# An antibody Fv against a DUF503 protein, variant by variant

Let's begin with the starting design, an antibody Fv that sits across a helical stretch and a neighbouring strand of a DUF503 domain-containing protein from a Clostridiales bacterium.

Target: MMHLLVVTASLRAPWCTSLKDKRSVVKPLVQKIRQQFNVSANESGHQDSHTMMEITIAGLSFDTASGDSLNEALYGFIQRNTQAEIIAWDAEYR

Starting design: VH: EVQLVESGGGLVQPGGSLRLSCVASGFTFSKYEMNWVRQAPGKGLEWLSYIRDNGGGIYYADSVKGRFTISRDNAKNSMYLQMNSLRAEDTAVYYCVRDLDVDFDGDIPSDPMSWGQGTLVTVSS VL: DIVMTQSPLSLPVTPGEPASISCRSSQSLKSIKWIFLDWYLQKPGQSPQLLIYLASNRESGVPDRFSGSGSGTDFTLKISRVEAEDVGVYYCMQDHDLLTFGQGTRLEIK

Every structure and binding effect here is a computational prediction, not a measurement. Numbering runs sequentially along each chain. Binder residues carry VH or VL, and unprefixed residues are the target's.

The helical stretch presents Lys20, Arg23 and Lys27, which pair with acidic binder side chains. CDR-L3 follows Ser18 through Lys20, CDR-H3 lies over Ser24 and Pro28, and CDR-H2 reaches Asn42, Glu43 and Gln47. This design is our current lead.

## 1. VH K31V + VH L100I + VL L98F

VH Lys31 hydrogen-bonds to Lys27 through its backbone, VH Leu100 grazes Lys20, and VL Leu98 grazes Leu19. Put simply, these mutations are predicted to loosen the binder's grip.

VH Val31 keeps the backbone bond and VL Phe98 rests against Leu19, but CDR-L3 loses hydrogen bonds to Ser18 and Lys20. Perhaps the larger ring unsettles that loop. We keep the starting design.

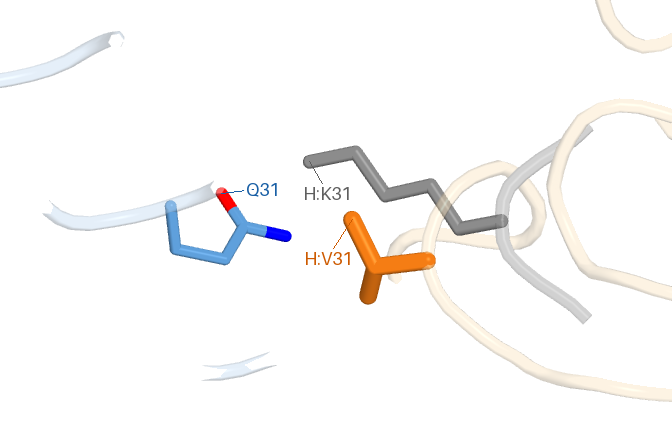
VH K31V near the target's Gln31, with the old side chain gray, the new one orange and target residues blue. Dashes in these pictures mark polar contacts in a single prediction; a bond that most other predictions lack is treated as absent in the text.

## 2. VH N54H + VH D101Y + VL H96N

VH Asn54 hydrogen-bonds to Asn42 and Glu43, VH Asp101 pairs with Lys27, and VL His96 holds Ser18 and Lys20. Following these mutations, the binder should bind about as tightly as the current lead.

VL Asn96 preserves the hydrogen bonds, while VH His54 merely leans on Asn42. The VH Asp101 salt bridge disappears, suggesting it is dispensable here. We carry nothing forward.

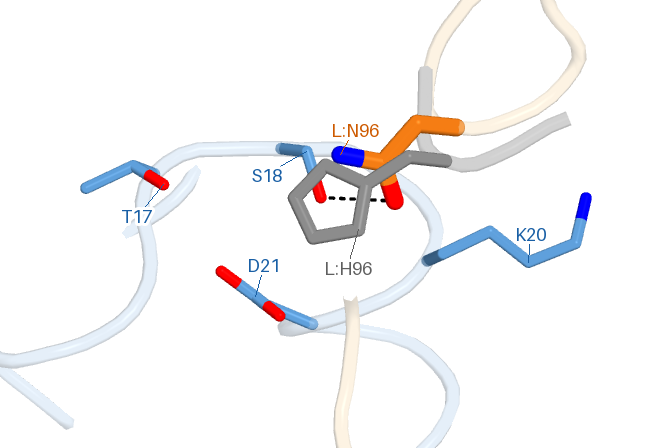
VL H96N with Thr17, Ser18, Lys20 and Asp21.

## 3. VH F104L + VL S31A

VH Phe104 covers Lys20, Ser24 and Pro28, while VL Ser31 touches Lys20 and hydrogen-bonds to Asp21. The modelled complex shows impaired binding.

VH Leu104 finds no lasting contact, and VL Ala31 touches Asp21 but has no hydroxyl to offer. Either loss could matter, and the current lead stays.

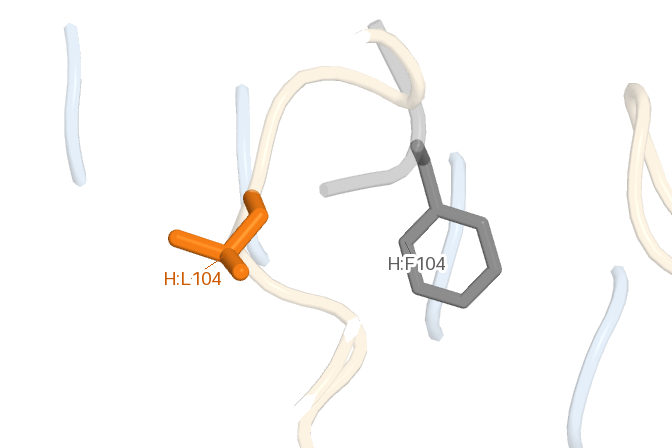
VH F104L, with the old binder laid onto the new pose and no target residue close enough to draw.

## 4. VH R52L + VH F104W + VL H96Y

VH Arg52 bonds to Glu43 and Gln47 but sits close to the like-charged Arg23. VH Phe104 covers the helix, and VL His96 holds Ser18 and Lys20. Relative to the current lead, predicted binding improves.

VH Leu52 lies against Arg23 without repulsion. VL Tyr96 keeps the backbone bonds and adds hydrogen bonds to Thr17 and Asp21. VH Trp104 makes no stable contact, though VH Val102 settles onto Lys20 and Arg23. Charge relief and the tyrosine's reach are plausible explanations, neither tested alone. This becomes the current lead.

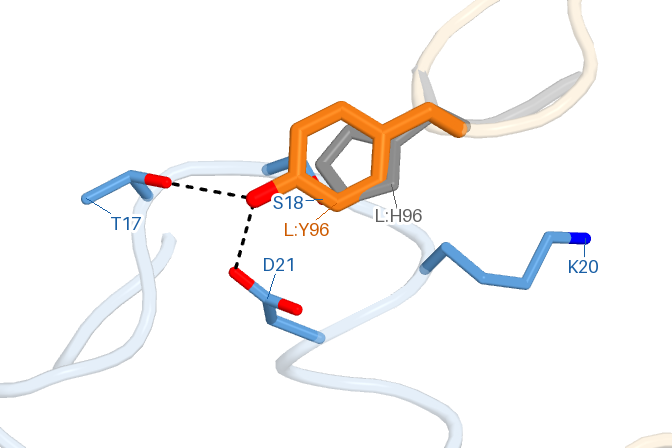
VL H96Y with Thr17, Ser18, Lys20 and Asp21.

## 5. VH E33W + VH D99Y + VH D101E

All three original residues form salt bridges: VH Glu33 with Arg23 and Lys27, VH Asp99 with Lys20, and VH Asp101 with Lys27. Predicted affinity falls far below the current lead's.

No reliable pose emerges, so we cannot read new contacts. Replacing two acids with bulky aromatics probably suits this positive surface poorly. We discard the variant.

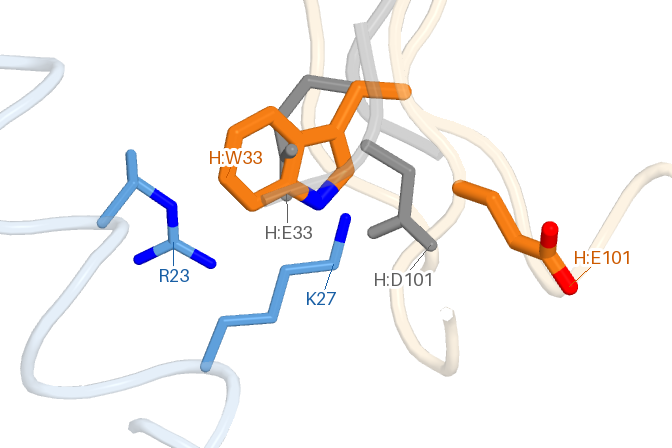
VH E33W + VH D101E with Arg23 and Lys27, the variant laid onto the earlier design's pose.

## 6. VH G56S + VH P109V + VL I32G

VH Gly56 hydrogen-bonds to Gln47 through its backbone, VH Pro109 has no regular contact, and VL Ile32 brushes Ser24. Computationally, the combination appears neutral.

VH Ser56 adds hydrogen bonds to Glu43 and Gln47, but VH Asn54 loses its bond to Asn42, so gains and losses may cancel. Neither VH Val109 nor VL Gly32 engages the target. The current lead stands.

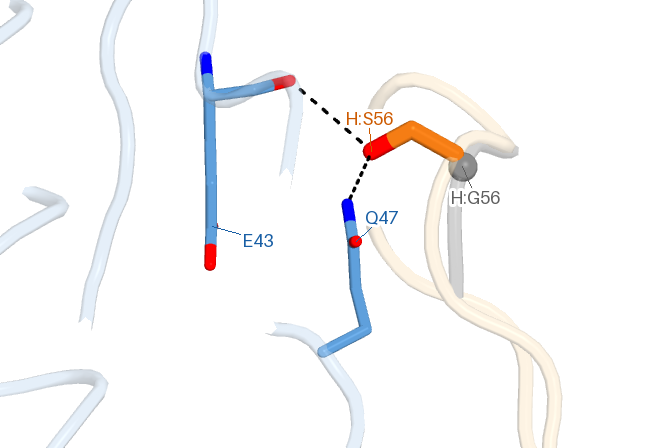
VH G56S with Glu43 and Gln47.

## 7. VH V102Q + VL F36Y + VL D95W

VH Val102 nestles among Lys20, Arg23, Ser24 and Lys27. VL Phe36 rests on Lys20, and VL Asp95 pairs with its charge. Put simply, we expect this binder to stick much less tightly.

VL Tyr36 and VL Trp95 both touch Lys20, but the salt bridge is gone, and VH Gln102 only skims Lys27 and Arg34. Aromatic contact may be a poor substitute for charge pairing. We set this aside.

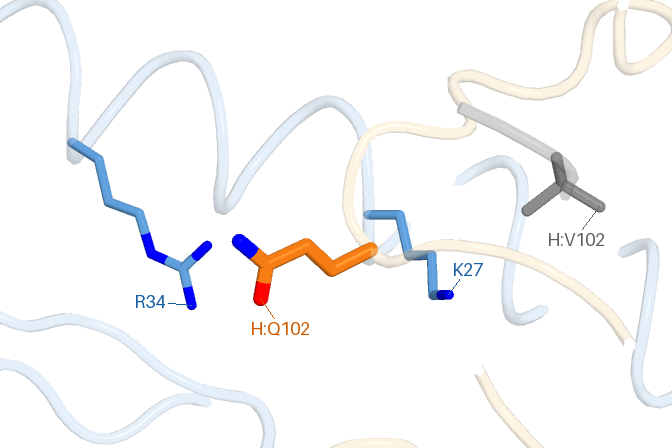
VH V102Q with Lys27 and Arg34, the old binder laid onto the new pose.

## 8. VH Y50V + VH L52W + VL Y96M

VH Tyr50 meets Leu19, VH Leu52 meets Arg23, and VL Tyr96 spans Thr17 to Asp21. Following these mutations, the binder is predicted to bind far more weakly.

VH Val50 no longer reaches Leu19, and VL Met96 loses the bonds to Thr17 and Asp21. VH Trp52 touches Arg23 and Glu43, apparently without compensating. Nothing is kept.

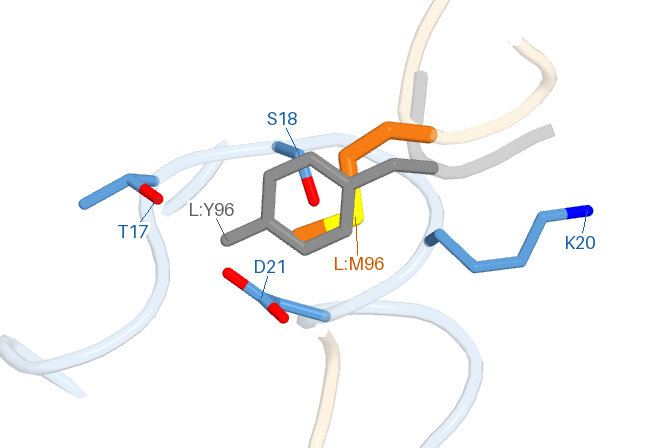
VL Y96M with Thr17, Ser18, Lys20 and Asp21.

## 9. VH Y59F + VH L100F + VL L98Q

VH Tyr59 hydrogen-bonds to the Gln47 backbone, VH Leu100 grazes Lys20, and VL Leu98 now rests on Leu19. The computed complex shows severely impaired binding.

VH Phe59 touches Leu19 and Asp48 but lacks the bonding hydroxyl. Polar VL Gln98 leaves Leu19, while VH Phe100 still only grazes Lys20. The lost hydrogen bond and hydrophobic contact may both contribute. The current lead remains.

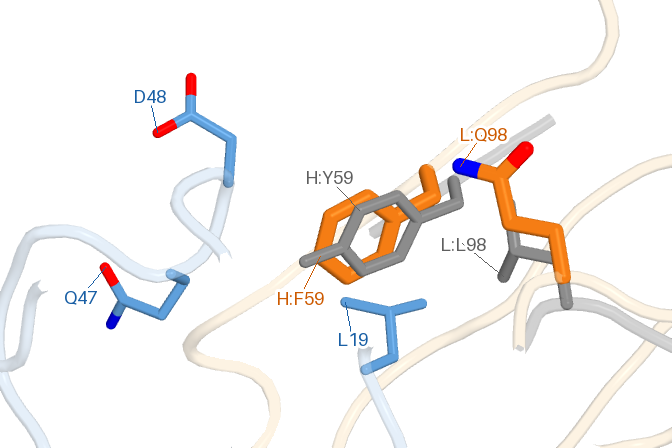
VH Y59F + VL L98Q with Leu19, Gln47 and Asp48.

## 10. VH E33Y + VH N54R + VL D95E

VH Glu33 pairs with Arg23 and Lys27, VH Asn54 bonds to Asn42 and Glu43, and VL Asp95 pairs with Lys20. Against the current lead, predicted binding deteriorates sharply.

VL Glu95 keeps its salt bridge. VH Tyr33, however, only leans on Arg23, and VH Arg54 trades its hydrogen bonds for a position near the positive Arg34. Worse charge matching is the likely cost, and we move on without them.

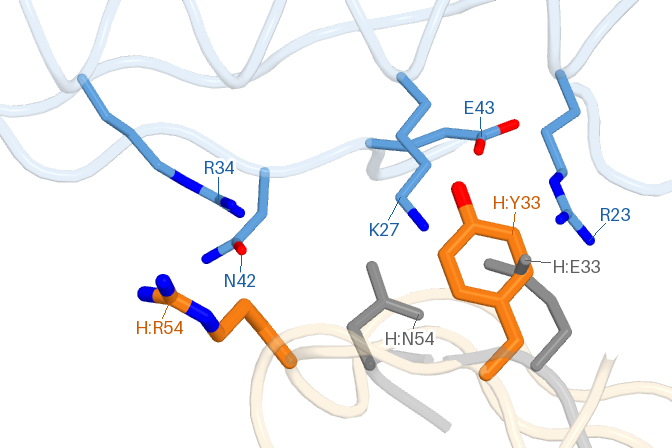
VH N54R + VH E33Y with Arg23, Lys27, Arg34, Asn42 and Glu43.

## 11. VL Y96S + VL D97R

VL Tyr96 bonds to Thr17, Ser18, Lys20 and Asp21, while VL Asp97 touches Ser18 and bonds to the Leu19 backbone. Expected affinity is diminished versus the current lead.

VL Ser96 makes only backbone bonds, and VL Arg97 switches to the Thr17 backbone. CDR-L3 seems to lose its close fit around Ser18. We drop both mutations.

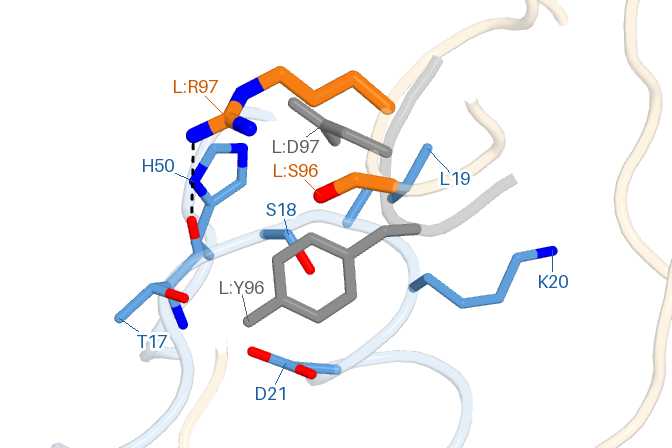
VL Y96S + VL D97R with Thr17 through Asp21 and His50.

## 12. VH G57S + VH D101E + VL D97L

VH Gly57 brushes Gln47, VH Asp101 pairs with Lys27, and VL Asp97 bonds to the Leu19 backbone. In the prediction, these mutations appear to compromise binding badly.

VH Glu101 retains the salt bridge. VH Ser57 presses on Gln47 while VH Gly56 loses its bond there, and VL Leu97 touches Ser18 but cannot accept a side-chain hydrogen bond. Those two missing bonds could explain the drop. The current lead is unchanged.

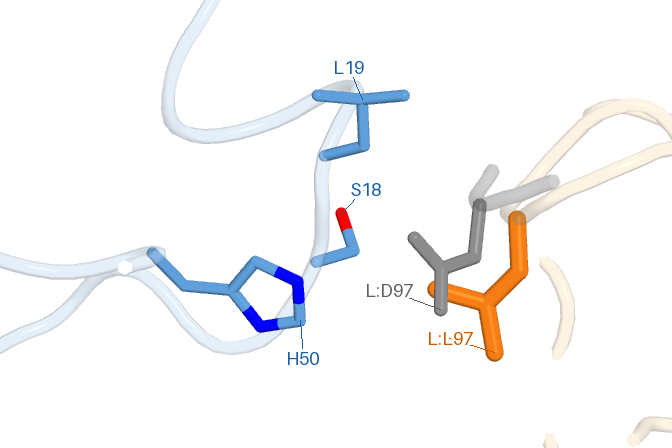
VL D97L with Ser18, Leu19 and His50.

## 13. VH Y50I + VL S31K + VL D95Q

VH Tyr50 meets Leu19, VL Ser31 bonds to Asp21, and VL Asp95 pairs with Lys20. Put simply, the modelled binder sticks far less tightly.

VL Lys31 gains a salt bridge to Asp21, but neutral VL Gln95 gives up the one to Lys20, and VH Ile50 hardly reaches Leu19. Both losses echo earlier variants and probably outweigh the gain. We pass on this one.

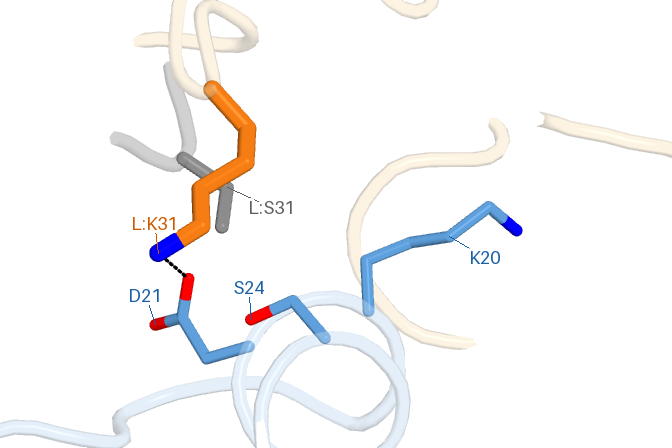
VL S31K with Lys20, Asp21 and Ser24.

## 14. VH N54K + VH G56T + VL Y96W

VH Asn54 bonds to Asn42 and Glu43, VH Gly56 to Gln47, and VL Tyr96 uses its side chain to reach Thr17 and Asp21. Following these mutations, the binder is expected to bind less tightly.

VH Thr56 picks up Asn42 and Glu43, but VH Lys54 puts positive charge near Arg34. VL Trp96 makes broad contact without the tyrosine's extra hydrogen bonds. Either drawback could be responsible, and we retain the current lead.

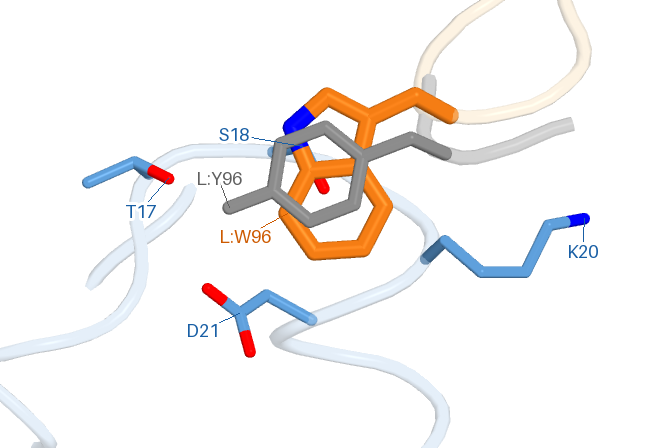
VL Y96W with Thr17, Ser18, Lys20 and Asp21.

## 15. VH L52I + VH G56S + VL I32G

VH Leu52 lies against Arg23, VH Gly56 bonds to Gln47, and VL Ile32 brushes Ser24. The predicted complex shows essentially unchanged binding.

VH Ile52 shifts toward Glu43, and VL Gly32 makes no lasting contact. Again VH Ser56 gains hydrogen bonds while VH Asn54 loses one, apparently an even exchange. Nothing is adopted.

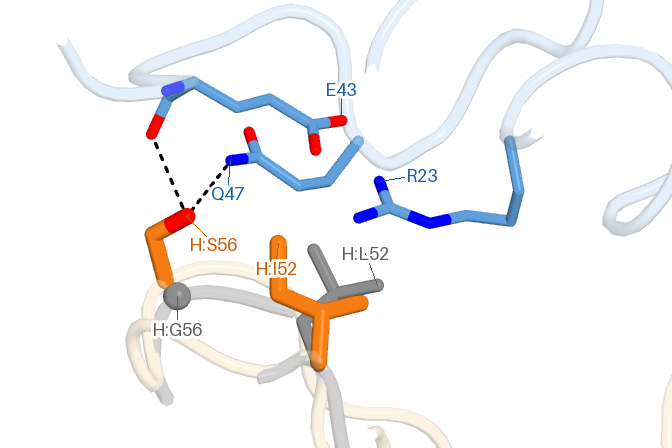
VH L52I + VH G56S with Arg23, Glu43 and Gln47.

## 16. VH L52I + VH L100I

VH Leu52 lies against Arg23, and VH Leu100 grazes Lys20. Relative to the current lead, computed binding improves.

Both isoleucines only skim the target. VH Trp104 settles onto Lys20 and Ser24 as VH Val102 withdraws, but that swap also occurs in neutral and weaker variants, so the contacts do not explain the gain. We keep both mutations.

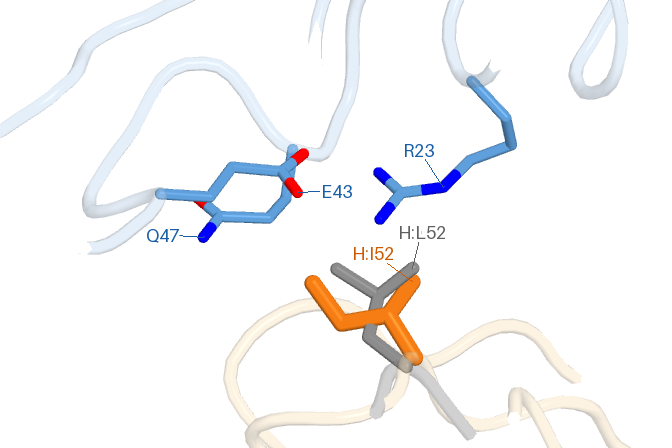
VH L52I with Arg23, Glu43 and Gln47.

## What this target wants

Variant 16 is the best design overall. It carries VH R52I + VH L100I + VH F104W + VL H96Y, has a confidently modelled interface, and is predicted to bind far better than the start.

Final design: VH: EVQLVESGGGLVQPGGSLRLSCVASGFTFSKYEMNWVRQAPGKGLEWLSYIIDNGGGIYYADSVKGRFTISRDNAKNSMYLQMNSLRAEDTAVYYCVRDIDVDWDGDIPSDPMSWGQGTLVTVSS VL: DIVMTQSPLSLPVTPGEPASISCRSSQSLKSIKWIFLDWYLQKPGQSPQLLIYLASNRESGVPDRFSGSGSGTDFTLKISRVEAEDVGVYYCMQDYDLLTFGQGTRLEIK

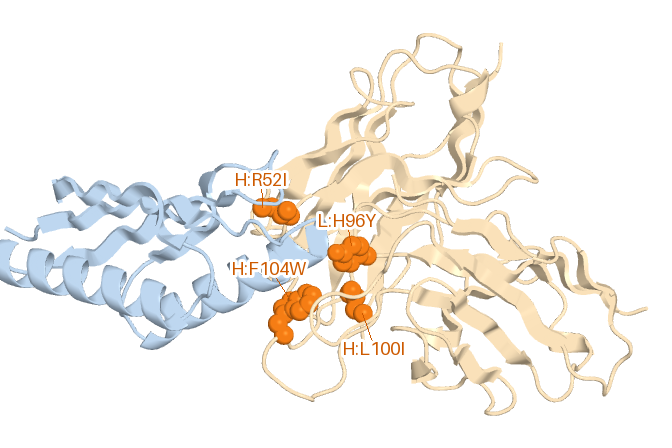
The final complex, with the target pale blue, the binder pale orange and side chains that differ from the start as orange spheres.

Because mutations always came in groups, individual preferences remain inferences. The predictions favor acids facing the basic helix: VH Asp99 and VL Asp95 at Lys20, and VH Glu33 at Arg23 and Lys27. They favor hydrophobic cover, with VH Tyr50 and VL Leu98 on Leu19, and VH Trp104 across Lys20, Ser24 and Pro28.

Around that core, they favor hydrogen-bonding side chains: VL Tyr96, VL Asp97 and VL Ser31 along Thr17 to Asp21, and VH Asn54 and VH Tyr59 toward Asn42, Glu43 and Gln47. A medium-sized aliphatic residue appears to suit VH position 52, beside Arg23.

They argue against positive charge at VH positions 52 and 54, shortening VH Tyr50, and trading the core acids for aromatic or neutral side chains.